A binder for this site on a bacterial DUF4160 domain-containing protein has to cover exposed leucines while accommodating the acidic and basic side chains among them. Burying the nonpolar parts of this largely helical surface is favorable, but stripping water from a charge without offering it a partner is costly.

The target sequence is: MRLVKEIPHPHYLIQVHEYNGKYLLKITLDNYEQTFKIPVSDVVDLEQFTSRLSHEFWASCLKRFLTMREDYVQLINSQIP

The starting nanobody is: QVQLQESGGGLVQPGGSLRLSCAASGLTSNIVAMGWFRQAPGKEREFVAMIMSDSDDTDYADSVKGRFTISRDNGKNTVYLQMDSLKPEDTAVYYCAAVQIKKTGGQPYLALPSWGQGTQVTVSS

Modelled complex:
Amino acid sequence: MRLVKEIPHPHYLIQVHEYNGKYLLKITLDNYEQTFKIPVSDVVDLEQFTSRLSHEFWASCLKRFLTMREDYVQLINSQIP
Amino acid sequence: QVQLQESGGGLVQPGGSLRLSCAASGLTSNIVAMGWFRQAPGKEREFVAMIMSDSDDTDYADSVKGRFTISRDNGKNTVYLQMDSLKPEDTAVYYCAAVQIKKTGGQPYLALPSWGQGTQVTVSS
């Protein structure tokens, strides 16, 4: 697995890795990570592709992180004696 | 710390309208989204609507789409929930929530939500 790009963001750690014919777009916040596995053949130009990741895309990531936290909290609370 | 103050609840007839307000104060710079949840007696708290702090991006529960509108005051940490075409099913305590991303040792983390005290909305003939 090779790190090929980092994308600046005020809140997320955003990295693109290359592995086994795919780009792995990894978006990390807190204990949660979202990964998009994108065939290299679907990407003409990585710089152009990543420049299209819009404010709306990052807002969608936040919505998913909030759902992940909700599920995590429920899972942890099921352990309370 | 963030404090949230809700207002605007009340009793209204079916088909009526209410507008809820929520003002955030304190350390508001880390707020990335604000929204509304509701809890009817004997039920779990459910998501209603959310607005992103840095944009006009909004999201709504399916049950309120087309009837409720979330908005934000210009340059302020106050959000509004305009509730139109109210139904008895909308009866609940409505809570304002603020989503914060904070840092510990330079590392971002998703803080537990800040909650308001709640405001009662009752839709009854």
């Amino acid at each position: 697995m090779r790190l090929v790009k980092e994308i600046p963001h005020p809140h997320y750690l955003i990295q693109v890795h290359e592995y086994n014919g795919k780009y792995l777009l990894k978006i990390t916040l807190d204990n949660y990570e979202q990964t998009f596995k994108i065939p290299v053949s679907d990407v003409v130009d990585l710089e152009q592709f990543t420049s299209r990741l819009s404010h709306e895309f990052w807002a969608s990531c936040l919505k998913r992180f909030l759902t992940m936290r909700e599920d995590y909290v429920q899972l942890i609370n099921s352990q309370i004696p | 710390q963030v404090q949230l103050q809700e207002s605007g609840g009340g009793l209204v007839q079916p088909g009526g309208s209410l507008r809820l307000s929520c003002a955030a104060s304190g350390l508001t710079s880390n707020i990335v989204a604000m929204g509304w949840f509701r809890q009817a007696p004997g039920k779990e708290r459910e998501f209603v609507a959310m607005i992103m702090s840095d944009s006009d991006d909004t999201d709504y529960a399916d049950s309120v789409k087309g009837r409720f509108t979330i908005s934000r005051d210009n340059g302020k940490n106050t959000v509004y929930l305009q509730m139109d075409s109210l139904k008895p099913e909308d009866t609940a305590v409505y809570y304002c929530a603020a989503v914060q991303i904070k840092k510990t040792g330079g590392q971002p983390y998703l803080a537990l939500p800040s909650w308001g005290q709640g405001t009662q909305v009752t839709v009854s003939s």

The structures, and the direction of every change in binding, are computed predictions that no measurement has confirmed. Residues are numbered sequentially along each chain, not by an antibody scheme. Each mutant makes replacements in the template, the best binder design so far, and is compared with it.

Asp54→Glu + Tyr109→Thr changes a CDR2 residue that grazes target His55 and a CDR3 residue that rests on target Asp30. The ranking is essentially unchanged, and the template stays. Glu54 finds no lasting partner, while Thr109 still meets Asp30, suggesting that this contact does not require a ring.

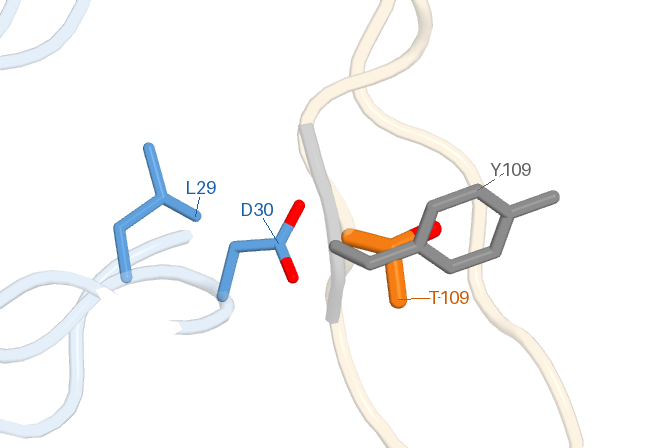
Tyr109→Thr is shown with the old side chain in gray, the new one in orange, and target Leu29 and Asp30 in blue. In every panel, a dashed line is a polar contact in that particular model; some don't hold up in repeat predictions, and the text doesn't count them.

Met52→Arg replaces a CDR2 side chain lying against target Ala59 and Leu62. Computed binding goes down sharply. The mutant has no reliable placement, probably because a charged group suits this nonpolar patch poorly.

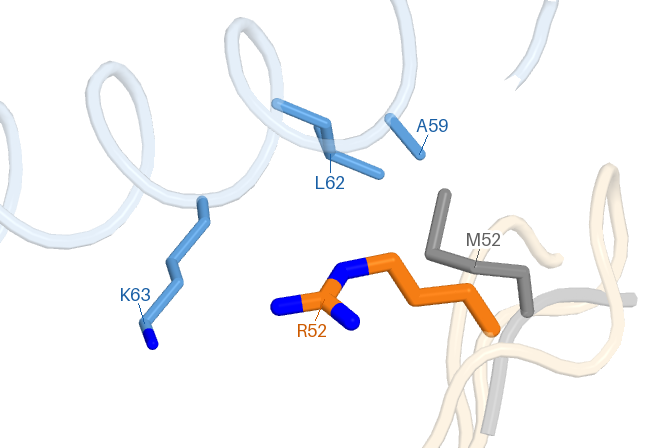
Met52→Arg appears with target Ala59, Leu62 and Lys63.

Gln100→Glu alters a CDR3 residue with no persistent target contact. The mutant ranks higher and becomes the template. Glu100 has no steady partner either, but binder Asp57 gains a hydrogen bond to target His55 and contact with target Glu56. The benefit seems indirect, and the contacts do not reveal its cause.

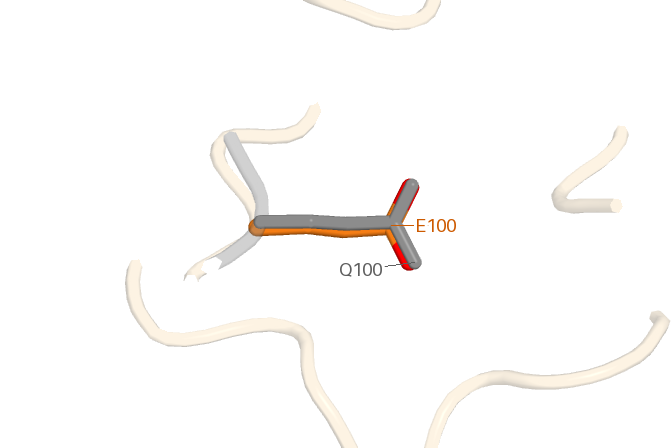
Gln100→Glu is shown with no target residue near enough to draw.

Ile101→Leu + Pro108→Tyr + Pro113→Gln acts on CDR3, where Ile101 touches target His11 and Leu29, Pro108 touches His11, and Pro113 meets target Arg69. The modelled interaction gets much weaker. No dependable arrangement emerges; losing two prolines may loosen the loop, although no single replacement can be blamed.

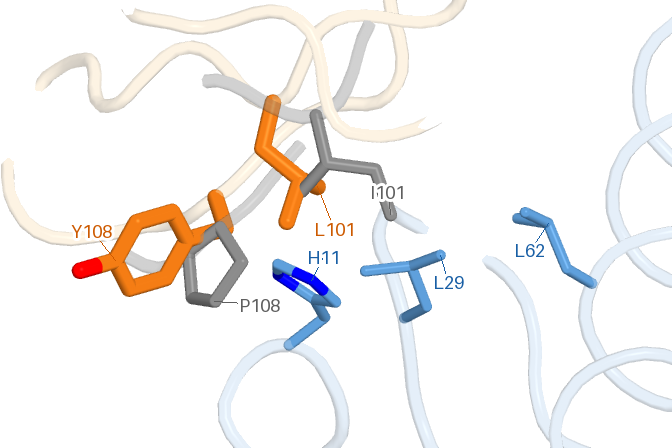
Ile101→Leu + Pro108→Tyr is drawn with target His11, Leu29 and Leu62.

Asp57→Lys + Tyr109→Lys replaces the CDR2 aspartate that contacts target His55, Glu56 and Ala59, along with the tyrosine on target Asp30. This mutant ranks lower. Lys57 retains only Ala59, Lys109 scarcely reaches Asp30, and binder Met50 leaves target Lys63. The thinner packing and lost His55 hydrogen bond plausibly account for the decline.

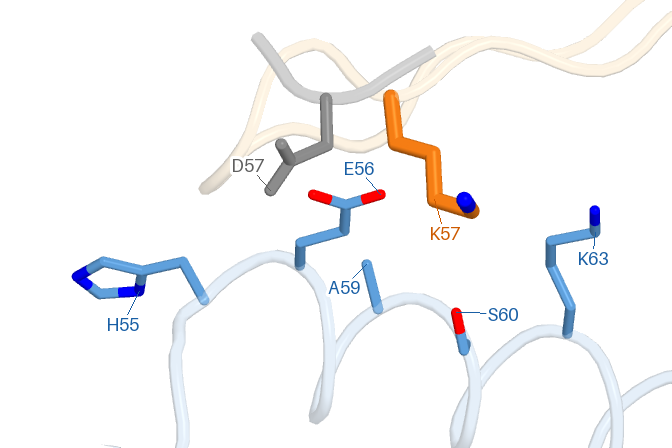
Asp57→Lys appears with target His55, Glu56, Ala59 and Lys63.

In Met50→Glu + Val99→Leu + Tyr109→His, the original residues touch target Lys63, Leu66 and Asp30, respectively, from CDR2 and CDR3. Computed binding goes down. Leu99 and His109 keep those partners, but Glu50 forms no stable contact, even with the lysine. The nanobody shifts, drawing its Asp54 onto target His55 while its Met52 and Asp57 lose contacts. Removing the methionine's packing may contribute, though its effect is not isolated.

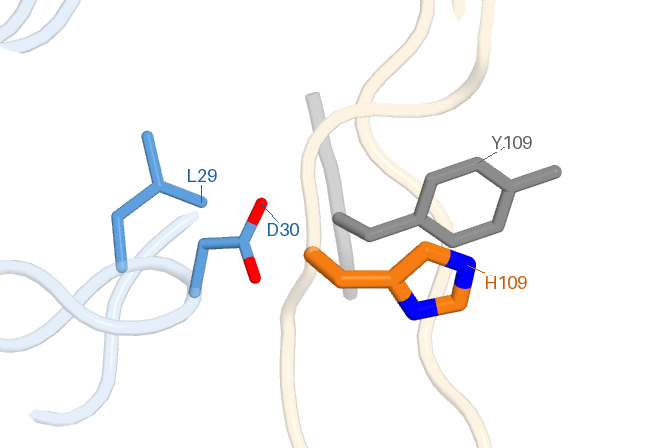
Tyr109→His is shown beside target Leu29 and Asp30.

Asp57→Thr + Leu110→Tyr changes the hydrogen-bond partner of target His55 and a CDR3 leucine nestled among target Leu29, Phe65, Leu66 and Arg69. The leucine's backbone also hydrogen-bonds to target Asp30 and Arg69. The mutant ranks far lower. Its position on the target is uncertain, perhaps because the longer, more polar tyrosine cannot occupy the leucine's space.

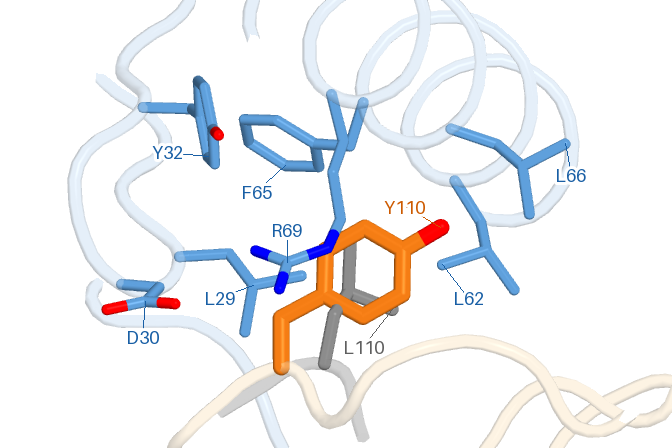
Leu110→Tyr is drawn among target Leu29, Asp30, Phe65, Leu66 and Arg69.

Val32→Trp enlarges a CDR1 residue that touches target His11. The modelled interaction becomes far weaker. No convincing complex is found, which suggests too little room for an indole ring.

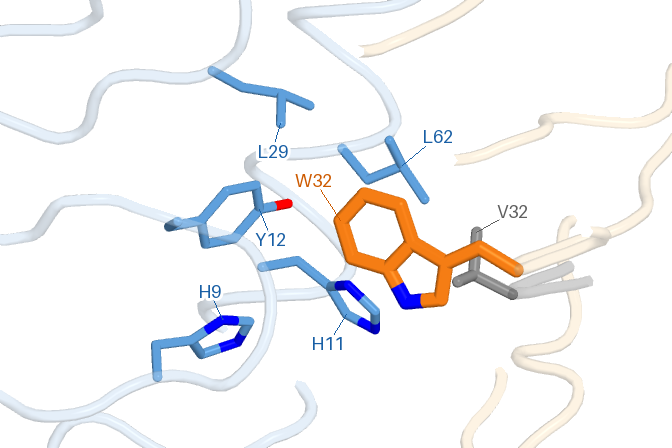
Val32→Trp appears with target His9, His11, Tyr12, Leu29 and Leu62.

Tyr109→Asn + Pro113→Lys replaces the CDR3 residues resting on target Asp30 and Arg69. There is a large drop in computed binding, and the nanobody cannot be placed with confidence. Lysine might be repelled by Arg69, or the loop might need the proline's rigidity, but the asparagine could also contribute.

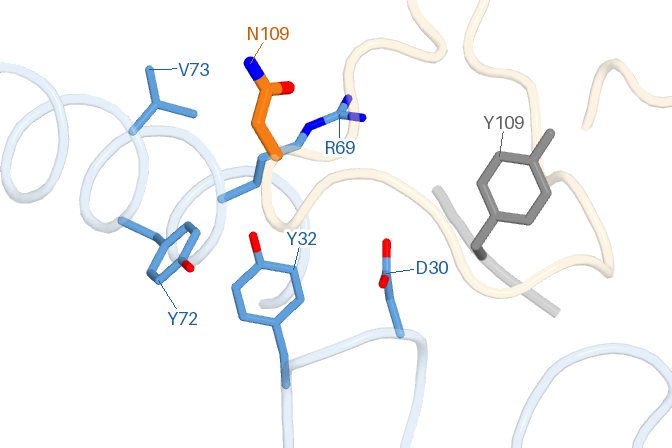
Tyr109→Asn is laid onto the template's pose, near target Asp30, Tyr32 and Arg69.

Leu112→Phe changes a CDR3 residue that only brushes target Arg69. The mutant ranks about level with the template and is not carried forward. Phe112 lies against target Arg69 and Val73, and binder Val32 reaches target Leu62, so additional packing here apparently brings little net benefit.

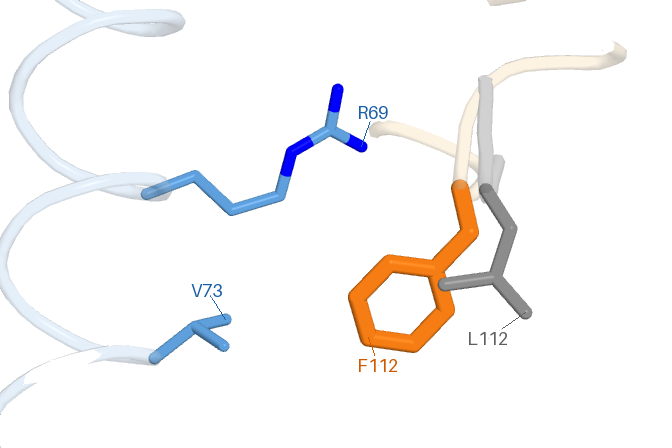
Leu112→Phe is shown with target Arg69 and Val73.

Asp57→Val removes the carboxylate that hydrogen-bonds to target His55 and sits by target Glu56 and Ala59. Computed binding holds roughly steady, leaving the template as it is. Val57 touches all three residues, binder Phe47 and the backbone of binder Tyr60 engage target Lys63, and binder Met50 reaches target Leu62. These gains may offset the lost hydrogen bond.

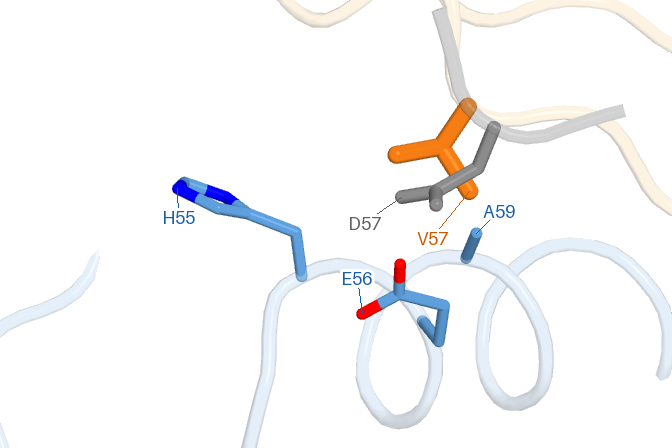
Asp57→Val appears beside target His55, Glu56 and Ala59.

Val32→Ala shortens the CDR1 side chain on target His11. The mutant ranks much lower. Ala32 makes no sustained contact, and binder Asp57 and Pro113 part from target Glu56 and Arg69, respectively. Together with the tryptophan result, this suggests that the position needs roughly valine's size.

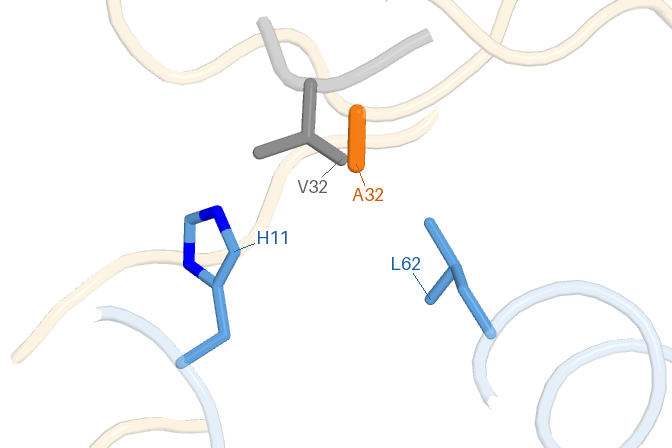
Val32→Ala is drawn with target His11 and Leu62.

Asp59→Lys + Leu110→Tyr + Pro113→Phe alters a CDR2 salt bridge to target Lys63, the leucine among target Leu29, Phe65 and Leu66, and the proline on target Arg69. The modelled interaction gets far weaker, with no trustworthy geometry. Charge reversal beside Lys63 is a likely liability, and tyrosine may again crowd the interface, but their effects cannot be separated.

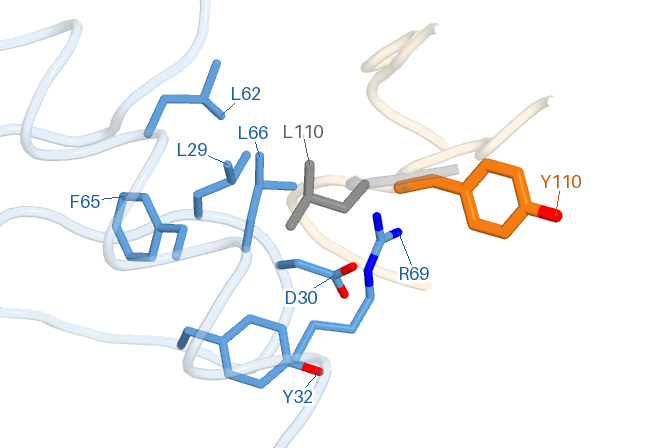
Leu110→Tyr is overlaid on the template's pose, among target Leu29, Phe65, Leu66 and Arg69.

Ser55→Thr + Ile101→Thr + Leu112→Val changes a CDR2 serine on target His55, the isoleucine on target His11 and Leu29, and the leucine grazing target Arg69. Computed binding goes down. Binder Thr55 moves to target Ala59, Thr101 keeps its partners and adds a hydrogen bond to His11, and Val112 loses touch. The new bond apparently cannot make up for the losses, which include binder Asp57's bond to target His55 and binder Met50's contact with target Lys63.

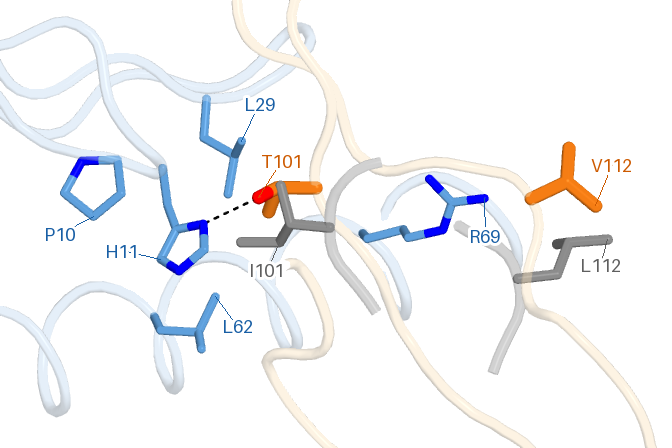
Ile101→Thr + Leu112→Val appears with target His11, Leu29 and Arg69.

Asp57→Lys, now alone, reverses the charge next to target His55, Glu56 and Ala59. The mutant ranks lower. Lys57 forms a salt bridge with Glu56 but gives up His55, and binder Met50 again leaves target Lys63. Since valine keeps contact with His55 and is tolerated, local fit probably matters more here than charge pairing.

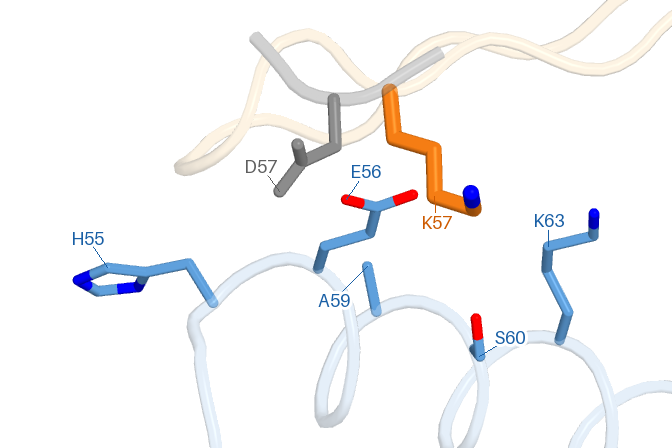
Asp57→Lys is shown with target His55, Glu56, Ala59, Ser60 and Lys63.

Asp57→Val + Val99→Ile changes the same aspartate and the CDR3 valine on target Leu66. The modelled interaction gets stronger, and both replacements enter the template. Val57 covers target His55, Glu56 and Ala59, and Ile99 stays on Leu66. In the binder's framework, Glu44 hydrogen-bonds to target Gln74 and Phe47 meets target Lys63. Because Val57 alone is neutral, the gain likely comes from isoleucine's extra nonpolar bulk, possibly in cooperation with Val57.

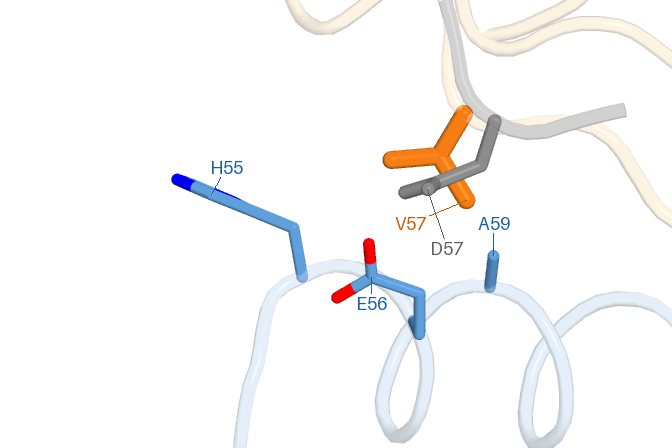
Asp57→Val is drawn against target His55, Glu56 and Ala59.

Ala111→Trp + Pro113→Trp replaces two CDR3 neighbors of target Arg69, the first hydrogen-bonded through its backbone and the second resting against it. Computed binding goes down steeply. No credible bound arrangement remains, perhaps because two large rings distort the loop around the arginine.

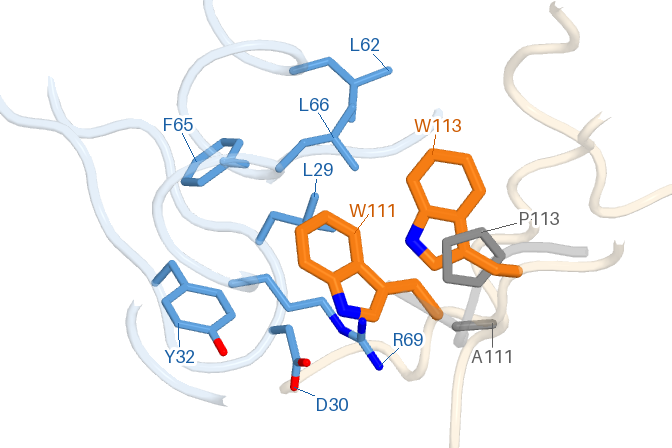
Ala111→Trp + Pro113→Trp appears with target Phe65, Leu66 and Arg69.

Lys103→Arg + Ala111→Pro + Leu112→Glu changes a CDR3 lysine with no regular partner, the alanine bonded to target Arg69, and the leucine that skims it. The mutant ranks higher and becomes the template. Arg103 hydrogen-bonds to the backbone of target Pro10, and Glu112 forms a salt bridge with Arg69 despite lying near target Glu70. Binder Pro108 gains target Leu29, whereas Pro111 only grazes Arg69 and binder Pro113 leaves it. The new polar contacts plausibly outweigh these losses, though no replacement is tested alone.

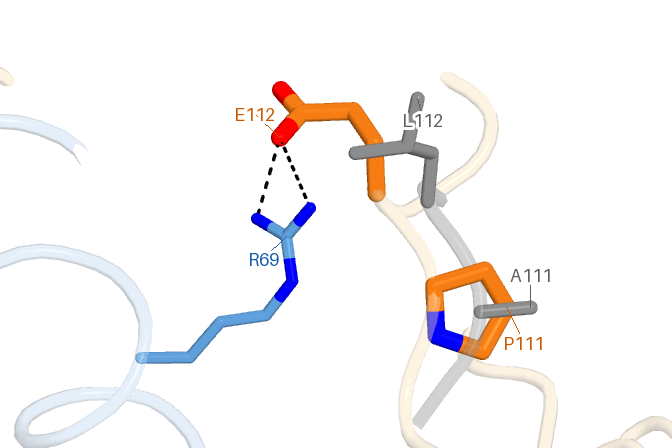
Ala111→Pro + Leu112→Glu is shown beside target Arg69.

Ala33→Trp + Met50→Val + Val57→Trp alters a CDR1 alanine just reaching target Leu62, the methionine on target Leu62 and Lys63, and the valine on target His55 and Glu56. The modelled interaction gets much weaker. Trp33 spreads over target Ala59, Leu62, Lys63 and Leu66, but Val50 has no lasting contact and Trp57 trades His55 for Ala59. Binder Phe47, Met52 and Asp59 also lose packing, so the rings may be propping their neighbors away from the helix.

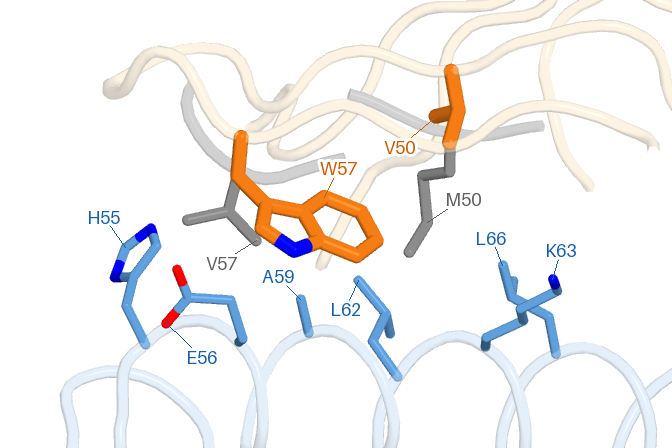
Met50→Val + Val57→Trp appears with target His55, Glu56, Ala59, Leu62 and Lys63.

The best design carries Asp57→Val + Val99→Ile + Gln100→Glu + Lys103→Arg + Ala111→Pro + Leu112→Glu. It ranks far higher than the starting nanobody, and its interface is predicted with confidence.

Its sequence is: QVQLQESGGGLVQPGGSLRLSCAASGLTSNIVAMGWFRQAPGKEREFVAMIMSDSDVTDYADSVKGRFTISRDNGKNTVYLQMDSLKPEDTAVYYCAAIEIKRTGGQPYLPEPSWGQGTQVTVSS

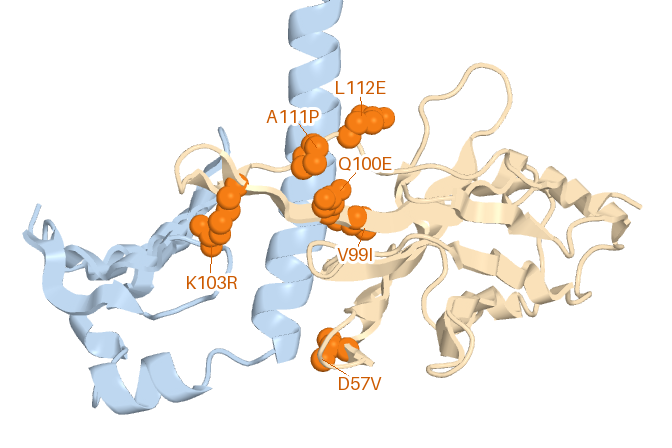
The final complex is shown with the target in pale blue, the binder in pale orange, and side chains that differ from the start as orange spheres.

The predictions favor a binder that covers this site with moderately sized nonpolar side chains. Binder Leu110 sits among target Leu29, Phe65 and Leu66, with its backbone bonded to target Asp30 and Arg69. Binder Ile99, Met50 and Met52 cover the helix around target Leu62, while binder Val32 and Ile101 meet target His11. Binder position 57 accepts aspartate or valine, both of which keep contact with target His55.

Around this core, the favored design pairs binder Asp59 and Glu112 with target Lys63 and Arg69, and extends binder Arg103 to the backbone of target Pro10. Binder Glu100 helps without a steady contact. The predictions argue directly against arginine at binder position 52, lysine at 57, and a much larger or smaller residue at 32. Less directly, since the evidence comes from combined replacements, they discourage tyrosine at 110, replacing Pro113, and crowding the helical face with tryptophans. An added contact appears useful only when the surrounding fit is largely preserved.